The target was bacterial thioredoxin.

Target sequence: MAIQFTDENVNDYIASSRPTLIDCWATWCGPCVRMSPIIDEVAAEFGDKANIGKYNVDEESDLSQQFRIMSIPTILFFKDGKLVDRLAGSQSKATLVDKLNSML

Starting nanobody, numbered sequentially along the chain: DVQLVESGGGLVQAGGSLRLSCAASGFTDRISAMYWGRQAPGKGREWVSKIRVSDEVYYYASSVKGRFTISRDNAKNTLYLQMNNLKPEDTALYYCATLNDDEDNPKLLKYYWGQGTQVTVSS

Modelled complex:
């Protein structure tokens, strides 16, 4: 199940040794909403191997400012506390899976 | 594209008030939400307040809650920020922003920003 990332919890996940995928989204963003089922599928596939979830940029503030989110959806990939990749716009499941596998 | 022009900044004593305006022009039909942000000298940017085009206000930074009020005038495509009980800590470049459908890429929405208006609060 996809994690609900917040300003209160996200730094703990970012710091972990597992890959972390953060889908930056908003409820009224059409392409964001269309990608949501794909994020859920990826979360189910990876289980405990990765931290996979969604960060609502309208309800939260810290990540969008810290990482200078210029568009949504934006997908951030972290490993060991470092941003290792970012993708702009909605993505295919295959793209997300390939990125995550490269980080295991 | 959307063009945003802020006005109403200036120098004000602590405890005073200012009202900022942001005029939007261009492709305003695609705006989904409007925002005020600020950047203090030597600091990162932060969101101050957010409003949907339905006039639903859904965000205030904790540091401004109860003192600042965001509003819109849809007839004039104008966003406002009423700032009351100003503190020296509110000194910053204030900018408005919109989030729009991107003409060239249907897979994302893109942020647009104005150049900002300076607010300086003296003690």
């Amino acid at each position: 199940m996809a994690i609900q990332f917040t300003d209160e919890n996200v730094n703990d996940y970012i710091a972990s040794s597992r890959p972390t995928l953060i889908d930056c989204w908003a409820t009224w963003c059409g392409p964001c909403v269309r990608m949501s089922p794909i994020i859920d599928e990826v979360a189910a596939e990876f289980g405990d191997k990765a931290n996979i979830g969604k960060y609502n940029v309208d309800e939260e503030s810290d990540l969008s400012q810290q990482f200078r989110i210029m568009s949504i959806p934006t997908i951030l990939f972290f490993k060991d506390g470092k941003l290792v990749d970012r993708l702009a716009g909605s993505q295919s499941k295959a793209t997300l899976v390939d990125k995550l596998n490269s980080m295991l | 594209d959307v063009q945003l022009v802020e006005s109403g900044g200036g120098l004000v004593q602590a405890g005073g008030s200012l009202r900022l305006s942001c005029a939007a022009s261009g492709f305003t039909d695609r705006i989904s939400a409007m925002y005020w942000g600020r950047q203090a000298p030597g600091k990162g940017r932060e969101w101050v307040s957010k409003i949907r085009v339905s006039d639903e206000v859904y965000y205030y930074a904790s540091s401004v809650k109860g003192r600042f009020t965001i509003s819109r005038d849809n007839a004039k495509n104008t966003l406002y920020l009423q700032m009351n009980n100003l503190k020296p800590e509110d000194t910053a470049l204030y900018y408005c922003a919109t989030l729009n459908d991107d003409e060239d890429n249907p897979k994302l929405l893109k942020y647009y920003w104005g150049q900002g208006t300076q607010v300086t609060v003296s003690s």

All structures and binding outcomes were computed, and none was measured.

## Design 1: Ala33 and Tyr111

The binder's Ala33 rested on target Trp28, while its Tyr111 covered target Ile69 and Met70 and formed a backbone hydrogen bond with the latter. After p.Ala33Asp and p.Tyr111Phe, the binder was predicted to hold on more loosely than the parent sequence. No reliable pose emerged, though a charge against the tryptophan ring may have been costly.

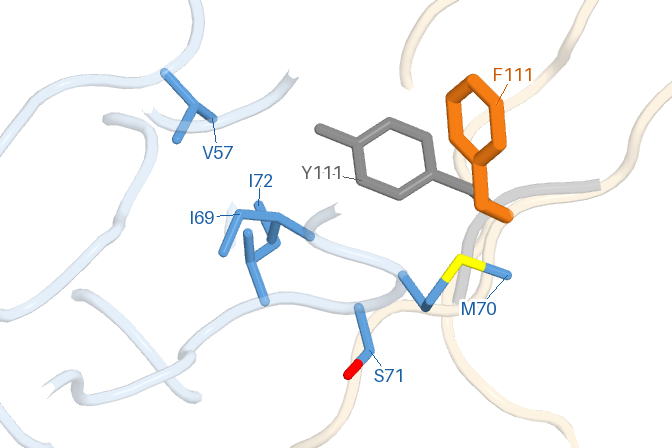
p.Tyr111Phe is overlaid on the parent pose, with the old side chain gray, the new one orange, and target Val57, Ile69, Met70, Ser71 and Ile72 blue. Dashes in these pictures mark polar contacts in a single prediction; the text counts only contacts that most of the models share.

## Design 2: Lys50 and Leu108

Binder Lys50 hydrogen-bonded to the backbone of target Val57, and Leu108 lay against target Ser71, Ala88 and Gly89. With p.Lys50Leu and p.Leu108His applied, predicted binding went down. The binder's placement was uncertain, but leucine could not have supplied lysine's side-chain hydrogen bond.

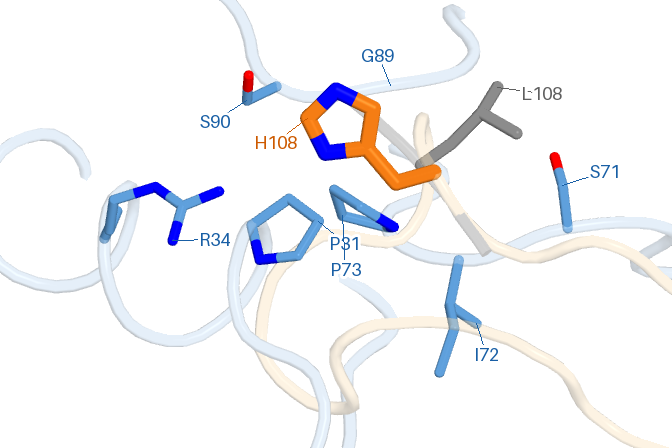
p.Leu108His is overlaid on the parent pose near target Ser71, Pro73 and Gly89.

## Design 3: Tyr59 and Leu99

The substitutions p.Tyr59Asp and p.Leu99Asp replaced a tyrosine that grazed target Asp58 and a leucine seated on target Trp28 and Ile72. The complex was predicted to be less stable. Its geometry was unresolved, but placing carboxylates beside an acid and a hydrophobic patch was a plausible cause.

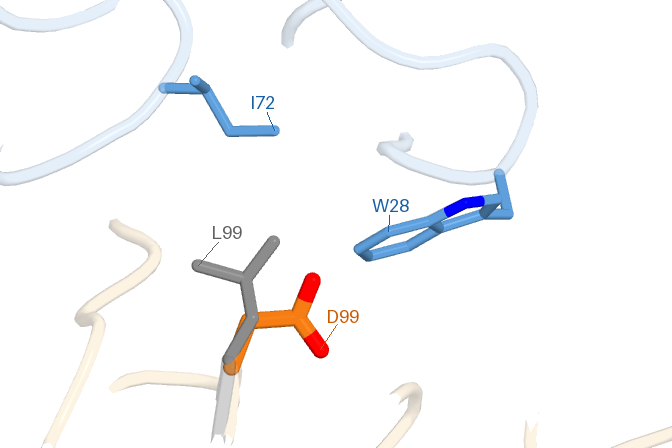
p.Leu99Asp is overlaid on the parent pose beside target Trp28 and Ile72.

## Design 4: Tyr59 and Leu108

Here p.Tyr59Asn and p.Leu108Asn altered the light contact with target Asp58 and the packing against target Ser71, Ala88 and Gly89. The modelled hold was looser than the parent's, with no dependable pose. Asparagine may have been too polar to stand in for leucine.

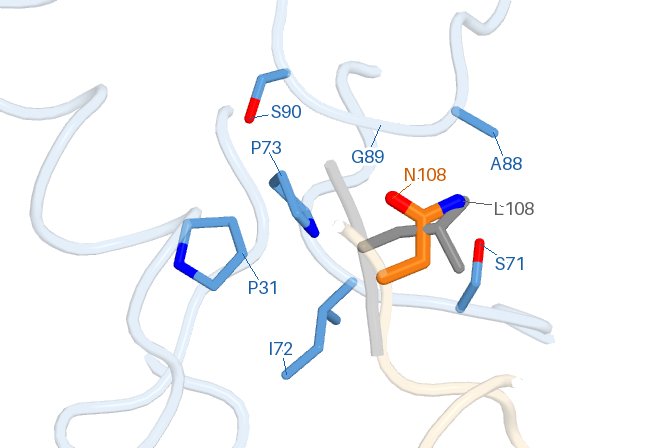
p.Leu108Asn is shown with target Ser71, Ala88 and Gly89.

## Design 5: Ser32 and Leu108

Binder Ser32 touched target Trp28, and Leu108 met the target around Gly89. When p.Ser32Asp and p.Leu108Tyr were applied, computed binding fell. The binder could not be placed with confidence, and either the added charge or the bulkier ring could have been responsible.

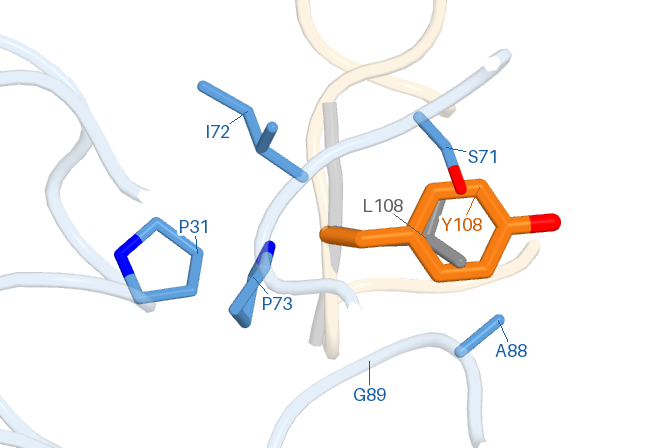
p.Leu108Tyr is shown with target Ser71, Ala88 and Gly89.

## Design 6: Arg52, Leu108 and Tyr111

This design combined p.Arg52Leu, p.Leu108Tyr and p.Tyr111Glu. The arginine had formed a salt bridge with target Asp58, while the other two residues lay by target Gly89 and Met70, respectively. The complex was expected to be less stable. No clear pose formed, leaving the loss of the charge pair as one possible reason among several.

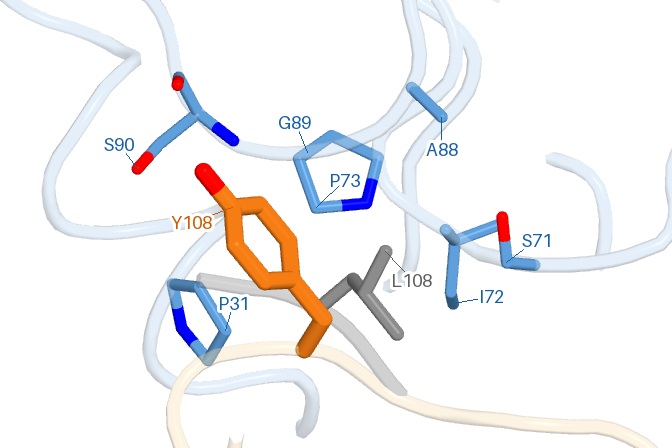
p.Leu108Tyr is overlaid on the parent pose near target Ala88, Gly89 and Ser90.

## Design 7: Ala33 and Tyr111

After p.Ala33Leu and p.Tyr111Gln changed the residues touching target Trp28, Ile69 and Met70, the binder was predicted to hold on more loosely. Its new contacts were uncertain. Both replacements of Ala33 accompanied a decline, suggesting that a small residue suited this spot, although neither was tested alone.

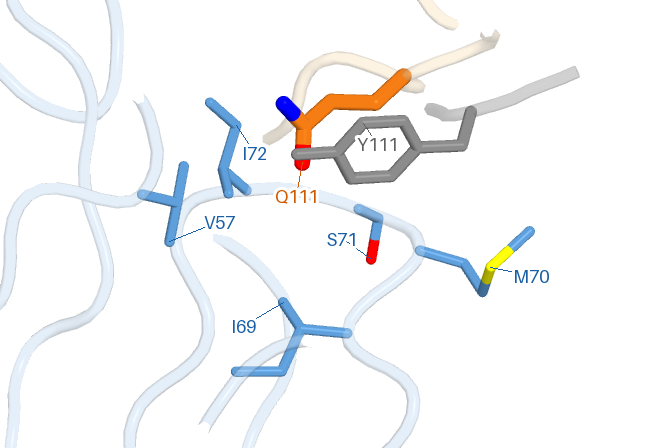
p.Tyr111Gln is shown with target Ile69, Met70 and Ile72.

## Design 8: Lys50, Leu108 and Leu109

Binder Leu109 nestled against target Trp28, Cys29 and Pro31 and paired with the backbone of target Ile72. Lys50 bonded to target Val57, and Leu108 lay by target Gly89. With p.Lys50Gly, p.Leu108Trp and p.Leu109Phe, predicted binding dropped. There was no trustworthy pose, but adjacent aromatic rings may have crowded the interface.

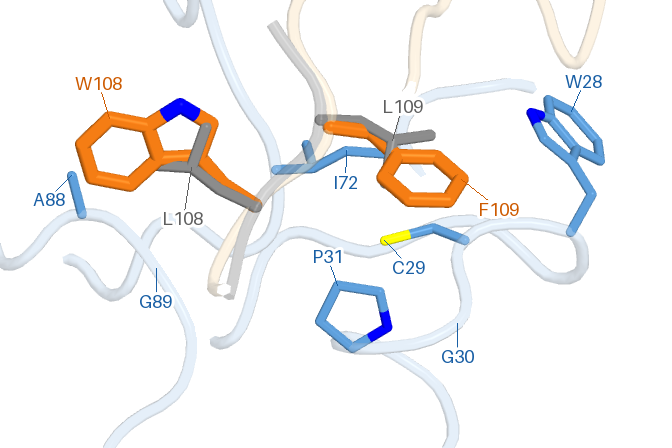
p.Leu109Phe and p.Leu108Trp are shown with target Trp28, Cys29, Pro31 and Gly89.

## Design 9: Tyr35 and Leu108

The substitutions p.Tyr35Thr and p.Leu108Arg replaced a tyrosine that brushed target Trp28 and Asp58 and the leucine beside target Ala88 and Gly89. The modelled complex was less stable and lacked a well-defined arrangement. A long, charged arginine was probably a poor match for leucine's site.

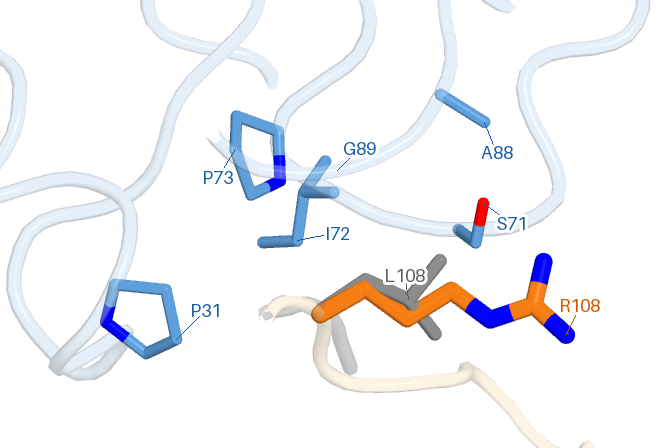
p.Leu108Arg is shown with target Ser71, Ala88 and Gly89.

## Design 10: Tyr58 and Leu109

Binder Tyr58 touched and hydrogen-bonded to target Asp58, while Leu109 covered target Trp28, Cys29 and Pro31. After p.Tyr58Thr and p.Leu109Gly, the predicted hold was looser. The pose was unreliable, but glycine removed a hydrophobic side chain and may have made the binder's CDR3 loop too flexible.

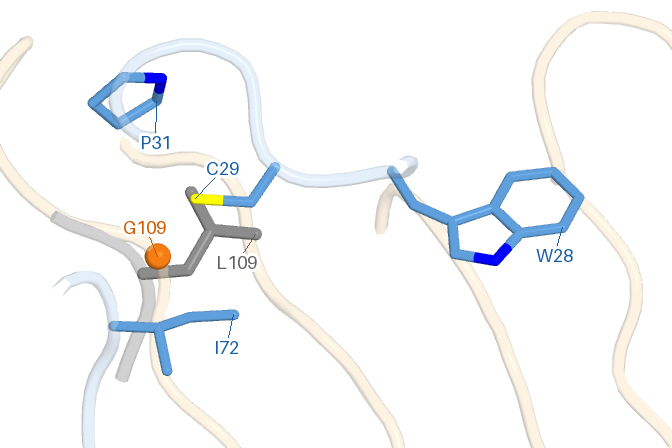
p.Leu109Gly is shown with target Trp28, Cys29, Pro31 and Ile72.

## Design 11: Ser32 and Tyr35

Binder Ser32 leaned on target Trp28, and Tyr35 only skimmed target Trp28 and Asp58. With p.Ser32Leu and p.Tyr35Pro applied, predicted binding stayed about flat. Neither new residue kept a consistent target contact, suggesting that these CDR1 positions contributed little in this pose. The starting nanobody remained the parent sequence.

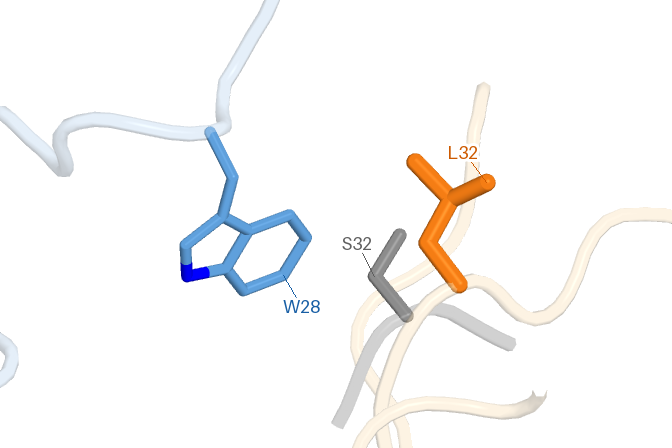
p.Ser32Leu is shown with target Trp28.

## Design 12: Val57 and Tyr111

The binder's own Val57 had no lasting target contact, whereas its Tyr111 lay on target Ile69 and Met70. Once the binder acquired p.Val57Ser and p.Tyr111Arg, the complex was predicted to be more stable, and this became the parent sequence.

The pose shifted. Arg111 kept the backbone bond to target Met70, touched target Val57 and formed a salt bridge with target Asp58, while Ser57 made no steady contact. Binder Arg45 gained a backbone hydrogen bond to target Ser61, and binder Lys50 and Tyr59 settled against target Trp28. Binder Ser32 and Tyr58 lost their packing, and Lys50 its hydrogen bond. The new charge pair or the broader rearrangement could have explained the gain.

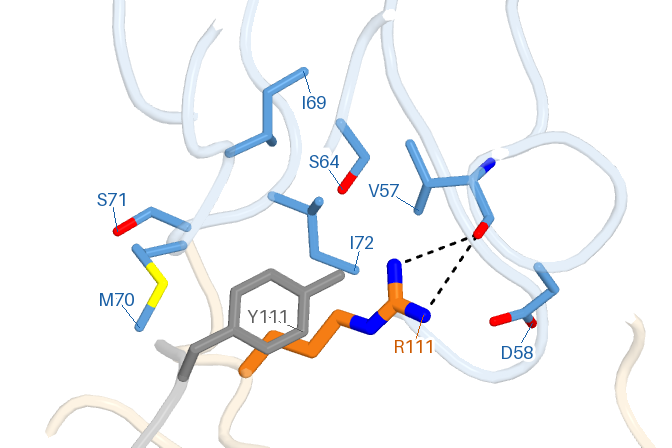
p.Tyr111Arg is shown with target Val57, Asp58 and Met70.

## Design 13: Pro106 and Lys107

Binder Pro106 grazed target Pro31 and Arg34, while Lys107 rested on target Gly89 and paired with the backbone of target Ser90. After p.Pro106Arg and p.Lys107Asp, the binder was predicted to hold on more tightly, and both substitutions were carried forward.

Asp107 preserved lysine's contacts and added a hydrogen bond to target Ser90, while Arg106 stayed peripheral. Binder Trp47 also met target Asp58, and Arg111 packed against target Met70. A short carboxylate is a good partner for serine, making Asp107 the likelier contributor, though it was not tested alone.

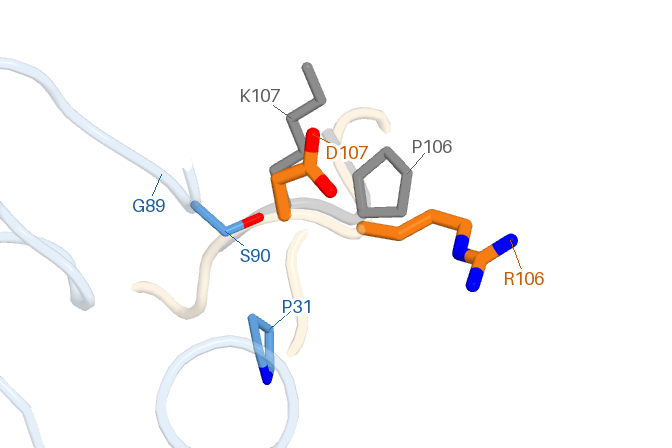
p.Lys107Asp and p.Pro106Arg are shown with target Pro31, Gly89 and Ser90.

## Design 14: Ile51 and Leu99

Binder Ile51 scarcely reached target Trp28, and Leu99 sat against target Ile72. When p.Ile51Pro and p.Leu99Ile were applied, predicted binding fell sharply, and no credible pose remained. Proline may have distorted the binder's backbone, or isoleucine's branching may have spoiled the fit.

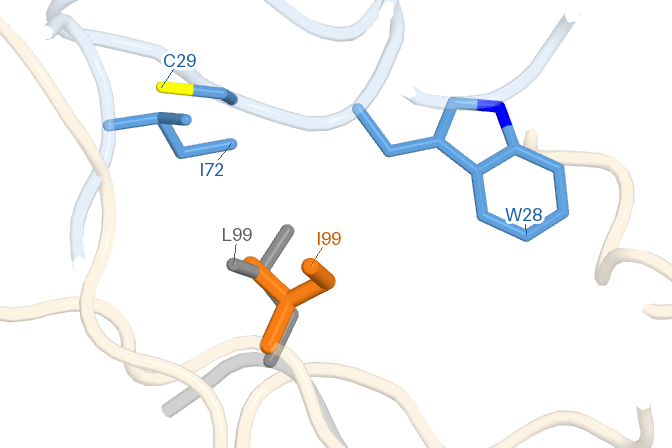
p.Leu99Ile is overlaid on the parent pose beside target Trp28, Cys29 and Ile72.

## Design 15: Arg106, Lys110 and Arg111

The substitutions p.Arg106Pro, p.Lys110Tyr and p.Arg111Tyr restored two starting residues and introduced one new one. Arg106 had skimmed target Pro31 and Arg34, and Lys110 target Met70 and Ser71. In the parent, Arg111 touched target Val57 and Met70 and hydrogen-bonded to target Ser64 and the backbones of Ile69 and Met70. The complex was computed to be more stable, and this design became the parent sequence.

Tyr110 now lay against target Ser71, and Tyr111 covered target Met70 and Ile72 while retaining its backbone bond. Pro106 remained marginal. The two rings plausibly offered broader, more rigid packing than the flexible cations had, although their contributions were not separated.

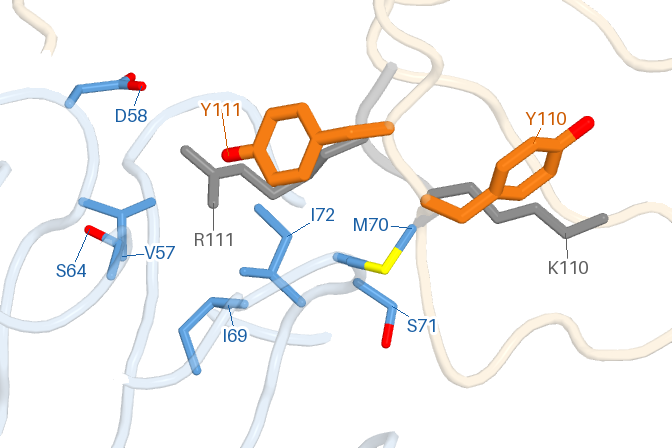
p.Arg111Tyr and p.Lys110Tyr are shown with target Met70, Ser71 and Ile72.

## Design 16: Arg52, Pro106 and Asp107

Binder Arg52 now rested on target Trp28, Pro106 brushed target Pro31 and Arg34, and Asp107 hydrogen-bonded to target Ser90. After p.Arg52Leu, p.Pro106Glu and p.Asp107Met, the predicted hold was looser than the parent's.

Leu52 still reached target Trp28, but Glu106 had no persistent contact and Met107 only grazed the surface around target Ser90. Losing the bonds to that serine probably mattered most, despite new contacts from binder Trp47 and Leu108. Binder Ser57 also lost a contact it had acquired with target Trp28.

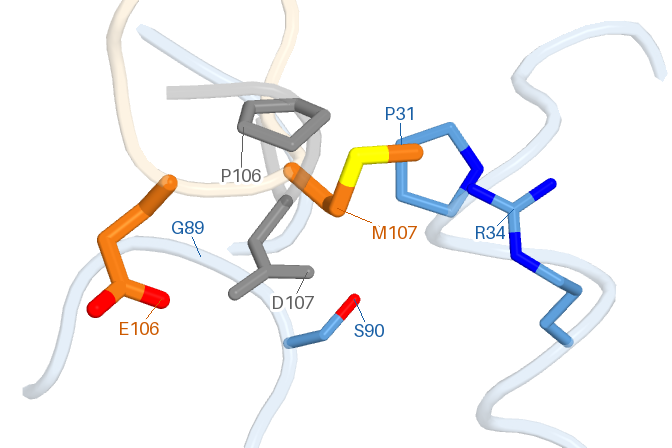
p.Asp107Met and p.Pro106Glu are shown with target Pro31, Arg34, Gly89 and Ser90.

## Design 17: Lys50 and Tyr110

Binder Lys50 lay along target Trp28 and formed a salt bridge with target Asp58, while Tyr110 covered target Ser71. With p.Lys50Gly and p.Tyr110Leu, the complex was predicted to be far less stable.

Gly50 hardly reached the tryptophan, Leu110 only skimmed target Met70 and Ser71, and binder Arg45 and Trp47 changed partners. Lysine had supplied both a nonpolar stem and a complementary charge, so its removal was a likely source of the loss.

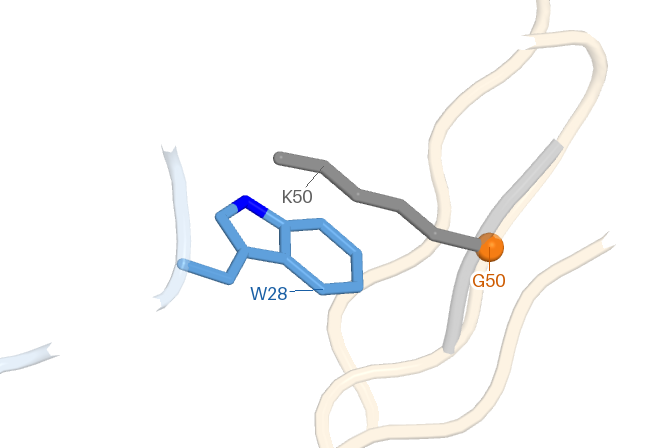
p.Lys50Gly is shown near target Trp28, with the parent binder overlaid on the new pose.

## Design 18: Leu99 and Pro106

The substitutions p.Leu99Ile and p.Pro106Asn changed the packing against target Ile72 and the glancing contact with target Pro31 and Arg34. The modelled complex was much less stable, and its pose was uncertain. Both designs containing Ile99 fell steeply, whereas position 106 had accepted arginine. This pointed to a need for leucine's shape at position 99, without proving it.

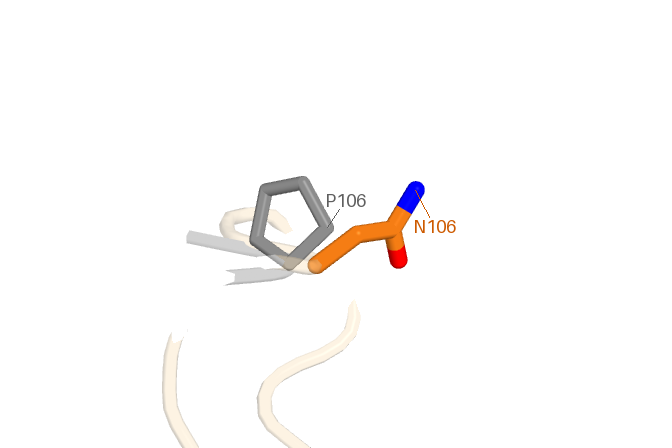
p.Pro106Asn is shown with no target residue close enough to be drawn.

## Design 19: Leu108 and Tyr110

Binder Leu108 spanned target Ala88 and Gly89, and Tyr110 rested on target Ser71. After p.Leu108Val and p.Tyr110Leu, the binder was expected to hold on more loosely than the parent sequence.

Val108 reached only target Gly89, and Leu110 made just light contact with target Met70 and Ser71. The reduced packing apparently outweighed a new hydrogen bond from binder Trp47 to the backbone of target Val57. Design 17 shared Leu110 but fell further, which supported a substantial role for Lys50.

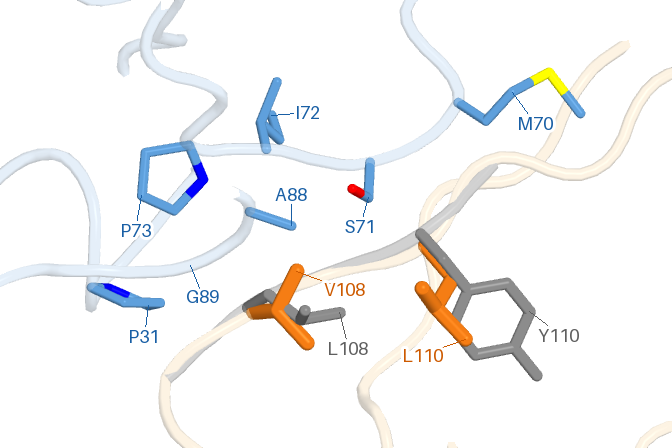
p.Leu108Val and p.Tyr110Leu are shown with target Met70, Ser71, Ala88 and Gly89.

## What the predictions favored

Design 15 was the best overall, with the net substitutions p.Val57Ser, p.Lys107Asp and p.Lys110Tyr. Its predicted binding was far better than that of the starting nanobody, and its interface was modelled with moderate confidence.

Best sequence: DVQLVESGGGLVQAGGSLRLSCAASGFTDRISAMYWGRQAPGKGREWVSKIRVSDESYYYASSVKGRFTISRDNAKNTLYLQMNNLKPEDTALYYCATLNDDEDNPDLLYYYWGQGTQVTVSS

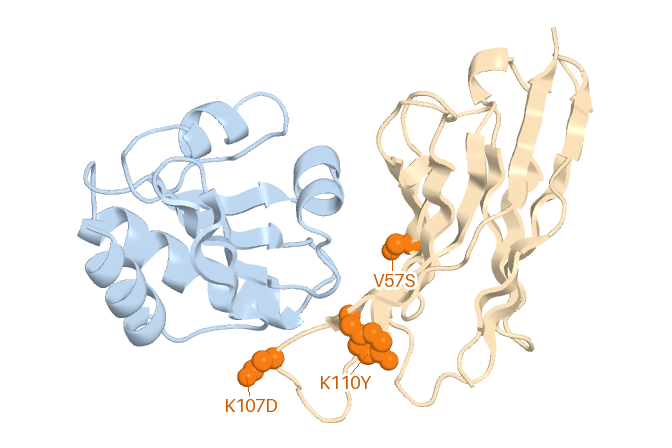
The whole complex is shown with the target pale blue, the binder pale orange, and side chains that differ from the start as orange spheres.

The predictions favored a CDR3 whose backbone paired with target Ser90, Ile72 and Met70 through binder positions 107, 109 and 111. Its preferred side chains were a short hydrogen-bond acceptor, aspartate, at 107 and tyrosines at 110 and 111 over target Met70 to Ile72. Leucine suited position 99 against target Ile72, 108 against target Ala88 and Gly89, and 109 against target Cys29 and Pro31.

Outside that loop, the models favored enclosing target Trp28 with binder Ala33, Lys50, Arg52 and Ser57. Lys50 also supplied a positive charge for target Asp58, supported by binder Tyr35 and Trp47, while framework Arg45 reached target Ser61 and Gln65.

The predictions argued against removing the Lys50 side chain, giving up the bonds to target Ser90, or placing acids against target Trp28. Every design that replaced one of the three leucines also fared worse, even with isoleucine or valine. Because substitutions always came in groups, these preferences for individual positions remained inferences.